# Mutating a minibinder against a hydrogenase maturation protease

The target was a hydrogenase maturation protease from Methanoculleus, or possibly one domain of it. Its binding site spanned strands, neighboring helices and loops, with both hydrophobic and charged side chains.

Target sequence: MFVGVGNRMWGDDGIGSVLLDSIKDHVRHAIDAGITPEEYTGIIKRFDPSVIVFLDAVDWGADPGRITIVEREEVSWVRMGIHKISLEILMEYLQEETGADVFIIGIQPAVVAQSSGLSPESSQAVRHCAGVILSLLDRENL

Starting binder, 76 residues: PPSFDPDRPRQRPFFVLSFFLMPIDPGDPDANRAELARRKAEYDARVAGVKDPARRARLLQIGDEMQAYVLAEIDQ

Predicted starting complex, target first:
């Protein structure tokens, strides 16, 4: 299950939402959660997922467009906009309630400002990330 | 308190993704190919330690297919 998080109106803070858009038509379960992922806990639990993957902009001081995986216990060590605290609590809650593996695929933002679109670095990273995710899903029949 | 290490070894379903989610520099395809080759070698070394022969064989096949995908991305 994939859950996109972010604000499409704020440049690279839209990374998670745009990445979700790139994969949602090719996966069984996708949620565009925007800036309120905590509102979707009931829906997520109803699907009873074994894996929950959040898609988000994550700032760990890397070069823009770098991609990483952030596990639940690492969330407090990175920066993720104004929704970070709710996402950290939400991930812990969902793991406890569903037993699912919960993690974030994060992309280092370049520009977080009122804007309609991603920076070039973020767009490249989104395309690569979407392609790798979809290629792996085809092999794993997820 | 521990610090965030973006390069720490990943386990479970994160495993495959962590090797193939790599930086791509469109201006330097030779560097991209070298990085992919390095990650694939490291992936194969980790898969060699998988005890279940059926799972090990499947992971090797997935790694070869993912390498081919990323290589095609680099070359486009």
């Amino acid at each position: 299950m994939f859950v996109g998080v972010g604000n499409r109106m704020w440049g690279d803070d839209g990374i998670g939402s745009v990445l979700l858009d790139s994969i949602k038509d090719h996966v069984r379960h996708a949620i565009d959660a925007g800036i309120t992922p905590e509102e979707y806990t009931g829906i997520i639990k109803r699907f009873d997922p074994s894996v929950i993957v959040f898609l988000d902009a994550v700032d760990w001081g890397a070069d823009p467009g770098r991609i990483t995986i952030v596990e639940r216990e690492e969330v407090s060590w990175v920066r993720m906009g104004i929704h970070k605290i709710s996402l950290e609590i939400l991930m812990e809650y969902l793991q406890e309630e569903t037993g699912a593996d919960v993690f974030i695929i994060g992309i280092q933002p370049a520009v977080v400002a009122q804007s309609s679109g991603l920076s070039p670095e973020s767009s490249q990273a989104v395309r690569h990330c979407a392609g790798v995710i979809l290629s792996l899903l085809d092999r794993e029949n997820l | 308190p521990p610090s965030f290490d973006p390069d720490r070894p990943r386990q479970r379903p994160f495993f495959v993704l962590s090797f193939f989610l790599m930086p791509i520099d469109p201006g330097d395809p030779d560097a991209n190919r070298a990085e992919l080759a390095r990650r694939k070698a490291e992936y194969d070394a980790r898969v060699a330690g998988v005890k279940d022969p059926a799972r090990r064989a499947r992971l090797l096949q997935i790694g070869d297919e993912m390498q081919a995908y990323v290589l095609a991305e680099i070359d486009q």

Every structure and binding effect described here was computed, not measured. Each step mutated the current lead, the best binder so far, and a variant was carried forward only if it was predicted to bind better.

## Step 1: Asp5Glu/Glu73Val

With Asp5Glu/Glu73Val, the binder was expected to bind less tightly. Loop residue Asp5 had grazed target Glu74, while Glu73, in the binder's third helix, had hydrogen-bonded to target His128. Valine cannot make that bond, which may explain the loss, but the variant could not be placed reliably and the mutations were not separated.

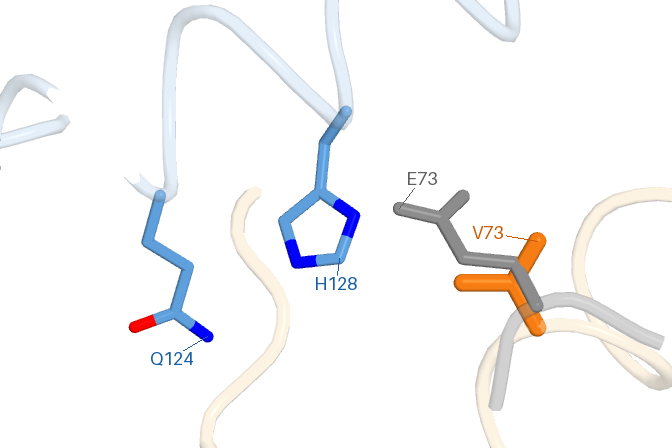
Glu73Val beside target Gln124 and His128, with the old side chain gray, the new one orange and target residues blue. These views use one predicted model apiece and draw its polar contacts as dashes; some don't hold up in repeat predictions, and the text doesn't count them.

## Step 2: Ser18Asn/Leu21Glu

For Ser18Asn/Leu21Glu, predicted affinity was far lower than the current lead's. Ser18, in the first helix, had only brushed target Ile69, but loop residue Leu21 had rested on target Ile67, Cys129 and Val132. Burying a charge among such nonpolar groups is costly, making Glu21 the likelier cause, although no dependable pose emerged to support this.

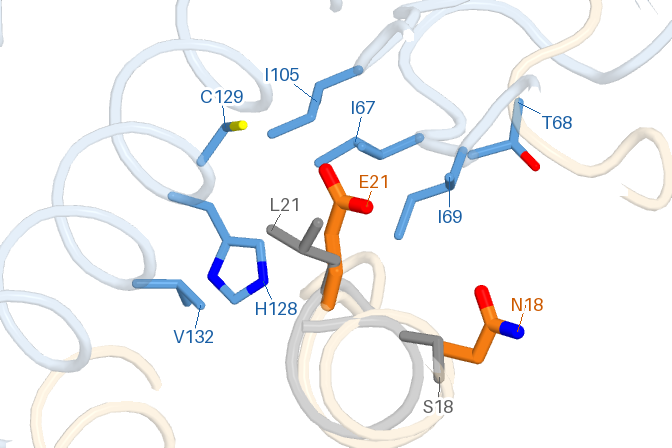
Ser18Asn/Leu21Glu laid onto the earlier pose, near target Ile67, Ile69, Cys129 and Val132.

## Step 3: Gln11Lys

The Gln11Lys variant bound about the same in the prediction. Neither side chain at this first-helix position held a steady contact with the target, so the added charge apparently had no partner in this pose. The starting design remained the current lead.

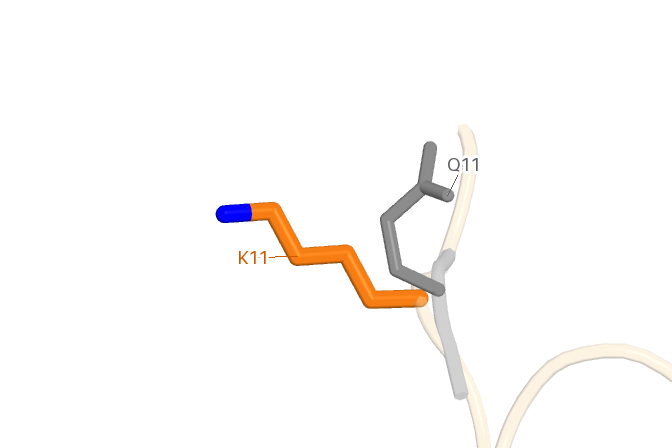
Gln11Lys, with no target residue close enough to draw.

## Step 4: Leu17Met/Phe20Leu

Versus the current lead, Leu17Met/Phe20Leu was predicted to bind worse. In the first helix, Leu17 had lain against target Ile133 and Leu136, and Phe20 had made a backbone hydrogen bond to target His128. Both replacements stayed hydrophobic, which suggested that shape mattered too, but the variant's placement was too uncertain to show what had changed.

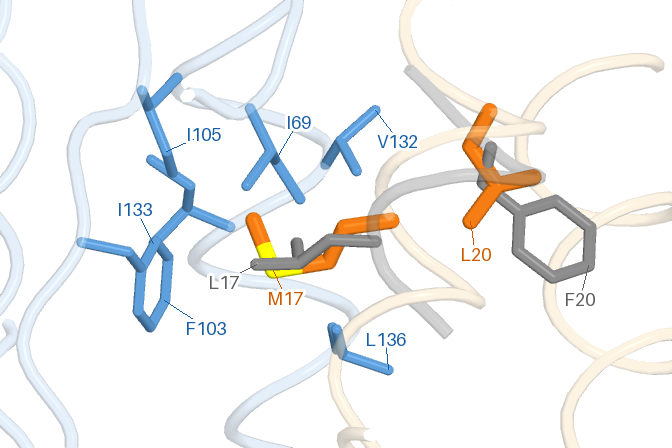
Leu17Met/Phe20Leu near target Val132, Ile133 and Leu136.

## Step 5: Arg8Tyr/Arg12Gln

With Arg8Tyr/Arg12Gln, the binder was expected to bind more tightly, and it became the current lead. Loop residue Arg8 had formed salt bridges with target Glu71 and Glu74, whereas Tyr8 made no lasting contact. In the first helix, Arg12 had skimmed target Asp101, and Gln12 skimmed target Glu140 instead.

The whole pose shifted. Binder Pro2 left target Trp77, binder Phe4 moved from target Trp60 and Thr68 onto Ile69 and Phe103, and binder Ser3 gained a backbone hydrogen bond to target Glu71. The benefit may have come from this reseating, since neither new side chain did much at the interface itself.

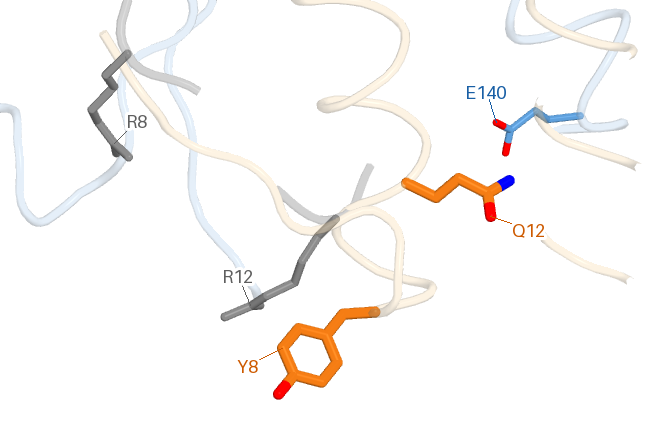
Arg8Tyr/Arg12Gln with target Glu140, the old binder laid onto the new pose.

## Step 6: Glu73Ala

For Glu73Ala, computed affinity fell below the current lead's. Glutamate had both pressed against target His128 and hydrogen-bonded to it, while the short alanine hardly reached it. Binder Phe20 also lost its backbone bond to that histidine, suggesting that Glu73 helped hold the ring in place for other partners.

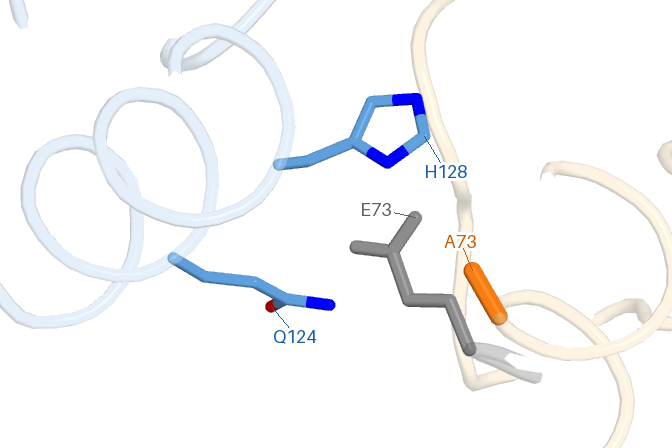
Glu73Ala beside target Gln124 and His128.

## Step 7: Met66His

The Met66His variant was modelled to bind far worse. Met66, in the third helix, had covered target Val132, Ser135 and Leu136. Histidine gained hydrogen bonds to target Ser135 and the backbone of Leu136, but no longer reached Val132. Those bonds probably failed to repay the cost of burying a polar ring where a flexible, nonpolar chain had fitted.

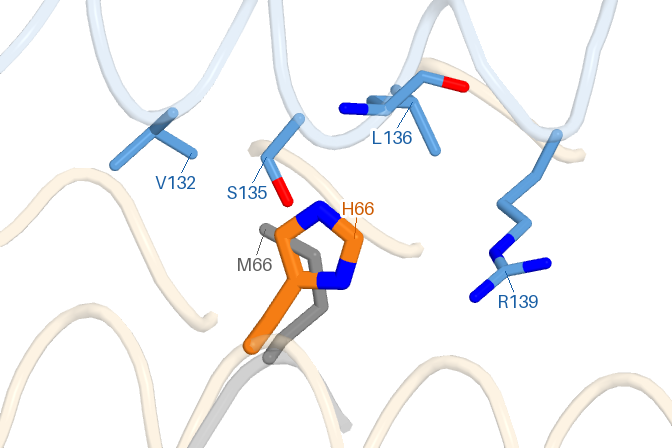
Met66His against target Val132, Ser135, Leu136 and Arg139.

## Step 8: Phe4His/Leu21Ile

Compared with the current lead, Phe4His/Leu21Ile was predicted to bind worse. His4 gave up the phenylalanine's packing against target Ile69 and Phe103 and only grazed target Glu71. Ile21 kept target Ile67, Cys129 and Val132 and added His128, but lost Ile69 and Ile105. Both loop mutations thinned the hydrophobic contact with the target's strands, so either could have been responsible.

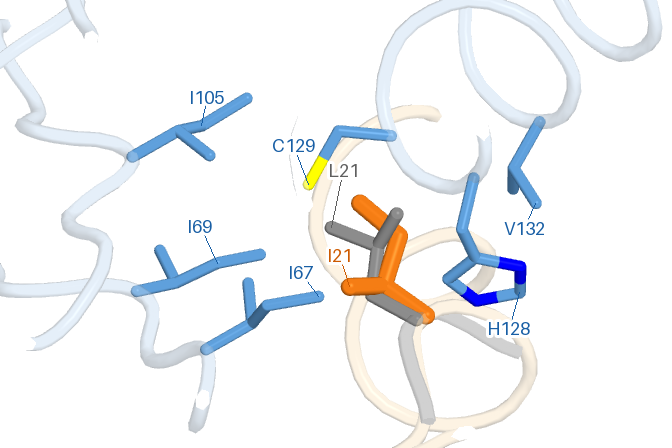
Leu21Ile among target Ile67, Ile69, Ile105, His128, Cys129 and Val132.

## Step 9: Ile24Glu

With Ile24Glu, the binder was expected to bind about as tightly as before, and the mutation was not kept. This loop residue still leaned on target His128, now adding a hydrogen bond to it and a backbone bond to target Gln124, while binder Ser3 lost its bond to target Glu71. New hydrogen bonds often gain little, because they replace bonds to water.

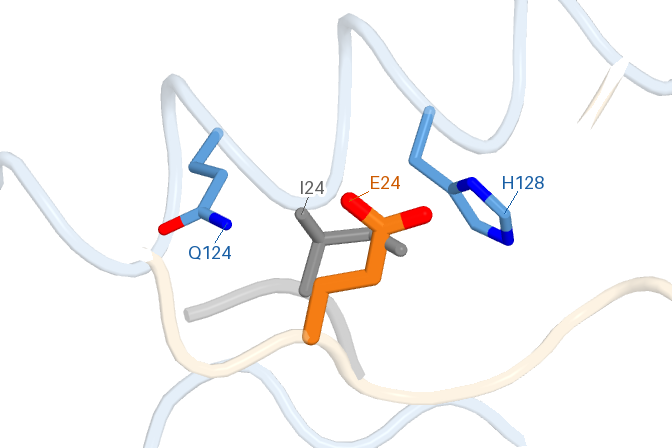
Ile24Glu beside target Gln124 and His128.

## Step 10: Pro23Leu

For Pro23Leu, predicted affinity was far higher, and the variant became the current lead. Proline in this loop had rested against target Arg66, whereas leucine settled on target Gly65. Glycine leaves its backbone open to close packing, and removing proline may also have let the binder's loop relax. The modest contact change did not by itself explain so large a gain.

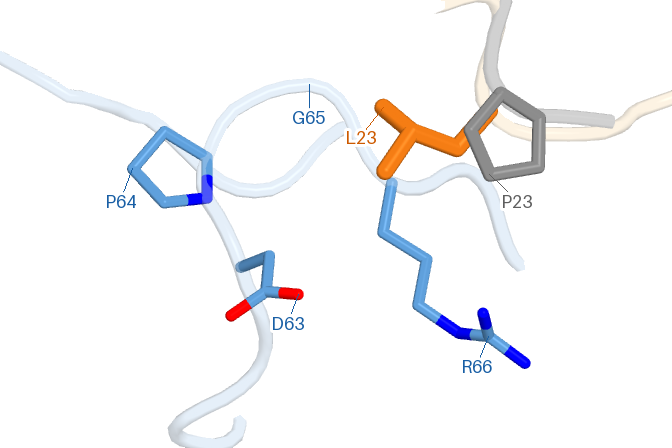
Pro23Leu beside target Asp63, Pro64, Gly65 and Arg66.

## Step 11: Phe14Ile/Leu23Pro

The Phe14Ile/Leu23Pro variant bound worse in the prediction. Phe14, in the first helix, had spanned target Val51, Val53 and Phe103. The smaller isoleucine touched target Ile69 and Phe103 but lost the valines, while Pro23 returned from target Gly65 to Arg66. Undoing the previous step could have accounted for the decline, leaving the effect of Phe14Ile unresolved.

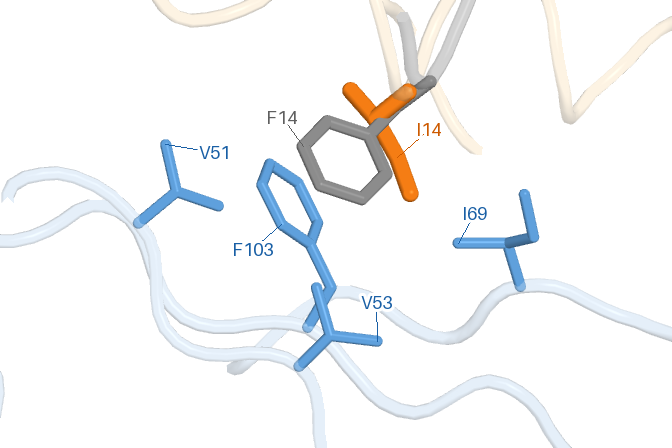
Phe14Ile against target Val51, Val53, Ile69 and Phe103.

## Step 12: Gln11Lys/Ile62Leu

Versus the current lead, Gln11Lys/Ile62Leu was predicted to bind better, and both mutations were carried forward. Gln11 had lacked a steady partner, but Lys11 formed a salt bridge with target Glu71 and lay against target Phe103. In the third helix, Ile62 had scarcely met target Leu136 and Glu140, whereas Leu62 fitted against both and against target Arg139.

Gln11Lys had made no clear difference in step 3, but that was before the pose shifted. The same mutation can find new partners in a new setting, so the gain could not be assigned to Leu62 alone.

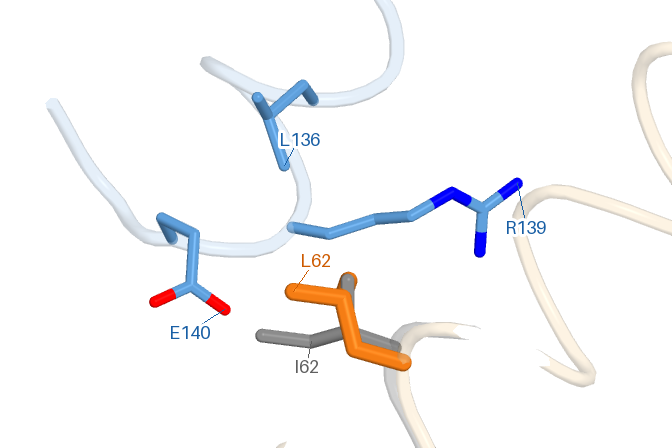
Ile62Leu beside target Leu136, Arg139 and Glu140.

## Step 13: Leu62Lys

With Leu62Lys, the binder was expected to bind less tightly. Lysine kept contact with target Leu136 but lost Arg139 and Glu140. Binder Arg58 also lost its hydrogen bond to the backbone of target Arg139 and its salt bridge with target Glu140. Despite the nearby acid, this position seemed to favor nonpolar packing, perhaps because lysine repelled the neighboring arginines.

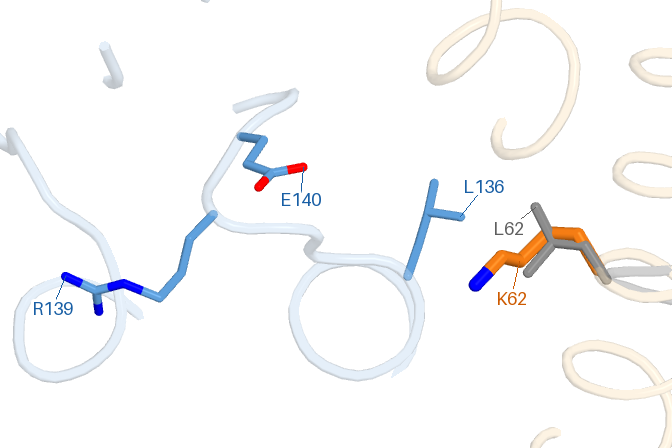
Leu62Lys beside target Leu136, Arg139 and Glu140.

## Step 14: Phe4Tyr

For Phe4Tyr, computed affinity was similar to the current lead's, and Phe4 stayed. Tyrosine preserved the ring's contacts with target Ile69, Glu71 and Phe103 and added a hydrogen bond to the backbone of target Ile69. Binder Arg58 and Tyr69 lost their bonds to the target's backbone, possibly offsetting it. Either ring appeared to suit this surface.

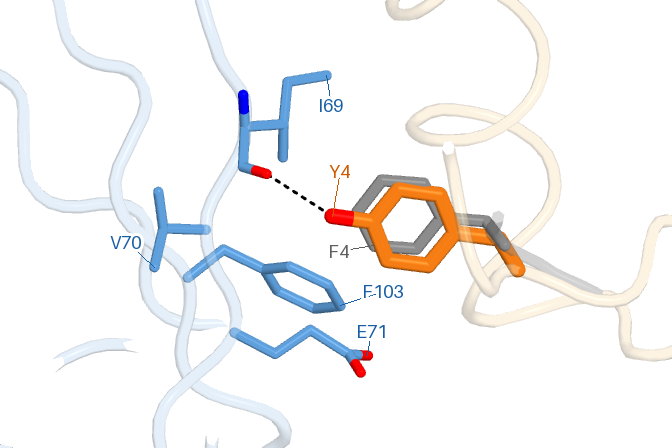
Phe4Tyr against target Ile69, Val70, Glu71 and Phe103.

## Step 15: Ile24Arg/Arg58His

The Ile24Arg/Arg58His variant was modelled to bind worse. Arg24 stayed on target His128 and traded packing against target Gln124 for a backbone hydrogen bond. In the third helix, His58 made a hydrogen bond to target Glu140 in place of arginine's salt bridge and lost the bond to the backbone of target Arg139. The shorter, mostly neutral histidine was a plausible cause, though it was not tested alone.

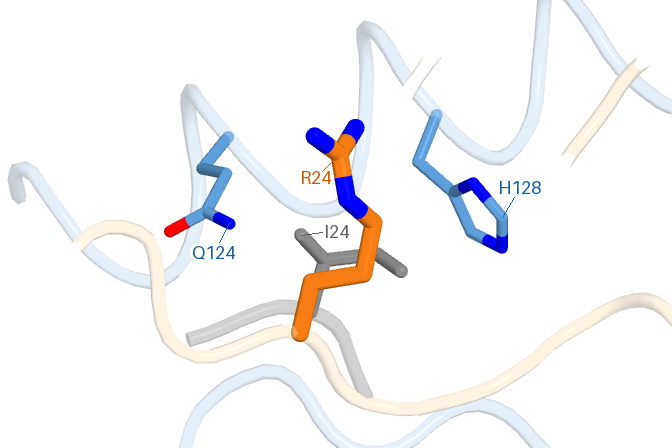
Ile24Arg beside target Gln124 and His128.

## Step 16: Glu73Lys

Against the current lead, Glu73Lys was predicted to bind far worse. Lysine lost glutamate's hold on target His128 and found no other steady contact. Binder Phe20 again lost its backbone bond to that histidine, and binder Met66 left target Ser135. The drop was larger than alanine had caused in an earlier lead, suggesting that a positive charge did harm beyond removing a hydrogen bond acceptor.

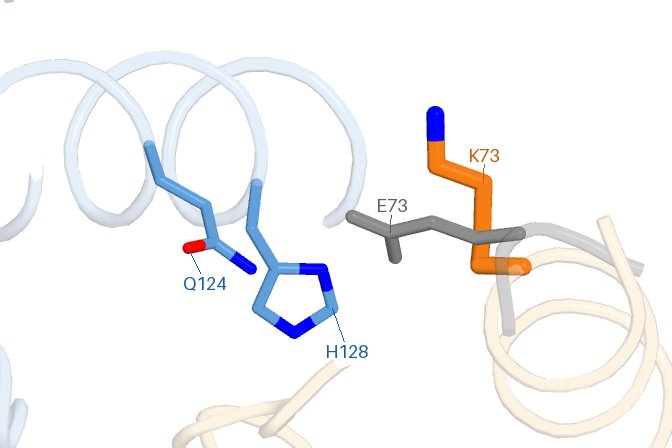
Glu73Lys with target Gln124 and His128.

## Step 17: Leu17Lys/Leu21Val

With Leu17Lys/Leu21Val, the binder was expected to bind far less tightly. Leu17 had nestled against target Val132, Ile133 and Leu136, and Leu21 against target Ile67, Ile69, Cys129 and Val132. No trustworthy pose was found for the variant. Lysine presumably brought a charge into this hydrophobic patch while valine underfilled it, but their separate effects were unknown.

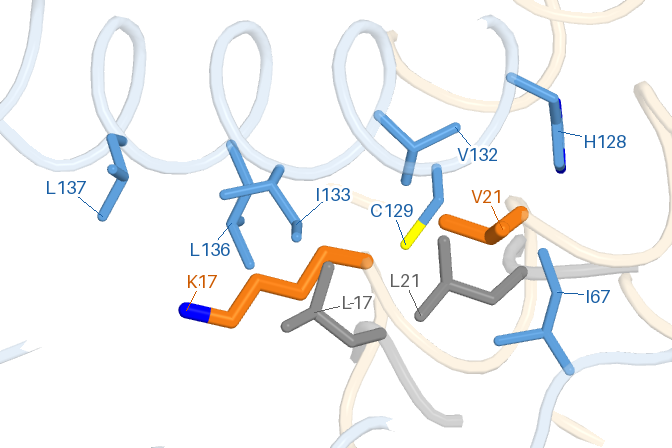
Leu17Lys/Leu21Val laid onto the earlier pose, near target Ile67, Cys129, Val132, Ile133 and Leu136.

## Step 18: Ser18Ile

For Ser18Ile, predicted affinity was lower than the current lead's. Isoleucine packed against target Ile69, which serine had only brushed, and binder Ser3 gained a hydrogen bond to target Glu71. These apparently favorable contacts did not explain the result.

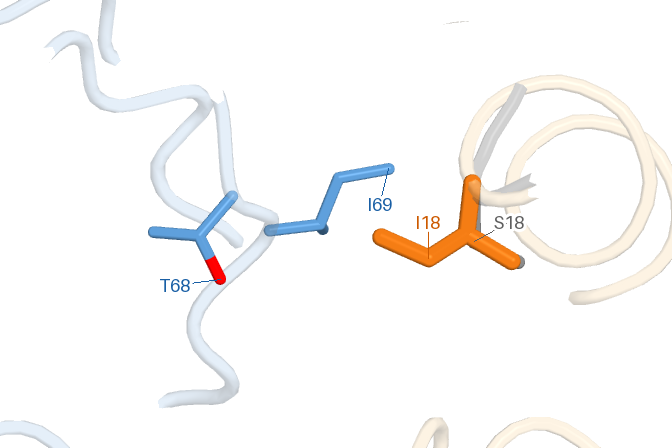
Ser18Ile beside target Thr68 and Ile69.

## Step 19: Arg10Ser

The Arg10Ser variant bound about the same in the prediction and was not kept. In the first helix, arginine's salt bridge with target Asp101 gave way to a hydrogen bond from serine, suggesting that a neutral polar partner was enough there.

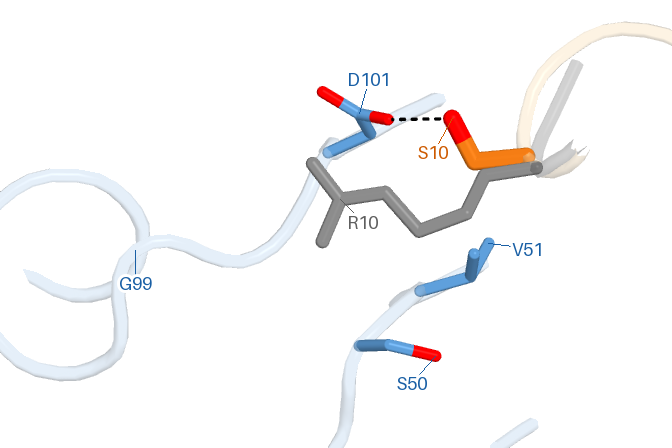
Arg10Ser near target Ser50, Val51, Gly99 and Asp101.

## The final design

The best design overall came from step 12 and carried Arg8Tyr/Gln11Lys/Arg12Gln/Pro23Leu/Ile62Leu. It was predicted to bind far better than the start, and its interface was modelled with confidence.

Final sequence: PPSFDPDYPRKQPFFVLSFFLMLIDPGDPDANRAELARRKAEYDARVAGVKDPARRARLLQLGDEMQAYVLAEIDQ

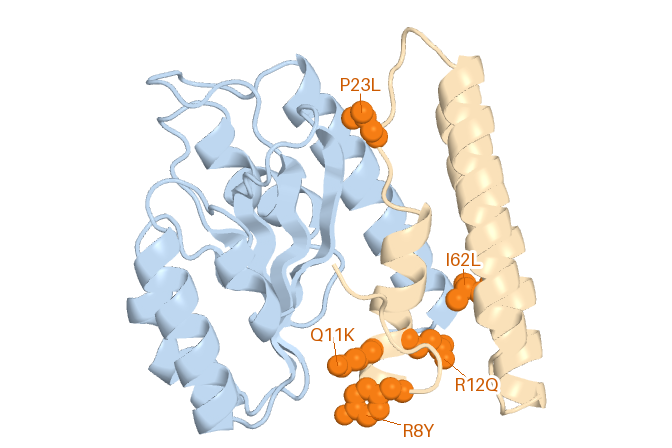
The final complex, with the target pale blue, the binder pale orange and side chains that differ from the start as orange spheres.

## What this target wants from a binder

The predictions favored a hydrophobic center. Binder Phe4 and Phe14 laid aromatic rings on the target's strands around Ile69 and Phe103, with tyrosine equally acceptable at position 4. Binder Leu17, Leu21 and Met66 covered the target helix from Cys129 to Leu136, and leucine was strongly preferred to proline at binder position 23, beside target Gly65.

Around that center, the predictions favored glutamate at binder position 73, facing target His128, which also bonded to the backbone of binder Phe20 and Met22. The best design paired Lys11 with target Glu71 and set Arg58 and the nonpolar Leu62 against target Arg139 and Glu140. Binder positions 10 and 24 tolerated serine and glutamate, respectively.

The predictions argued against histidine at binder position 66, lysine at 62, alanine or lysine at 73 and isoleucine at 18. Every variant that replaced binder Leu17 or Leu21 also fared worse, especially with a charge there, although each carried two mutations. Added hydrogen bonds were no guarantee of better predicted binding, particularly when they came at the expense of hydrophobic packing.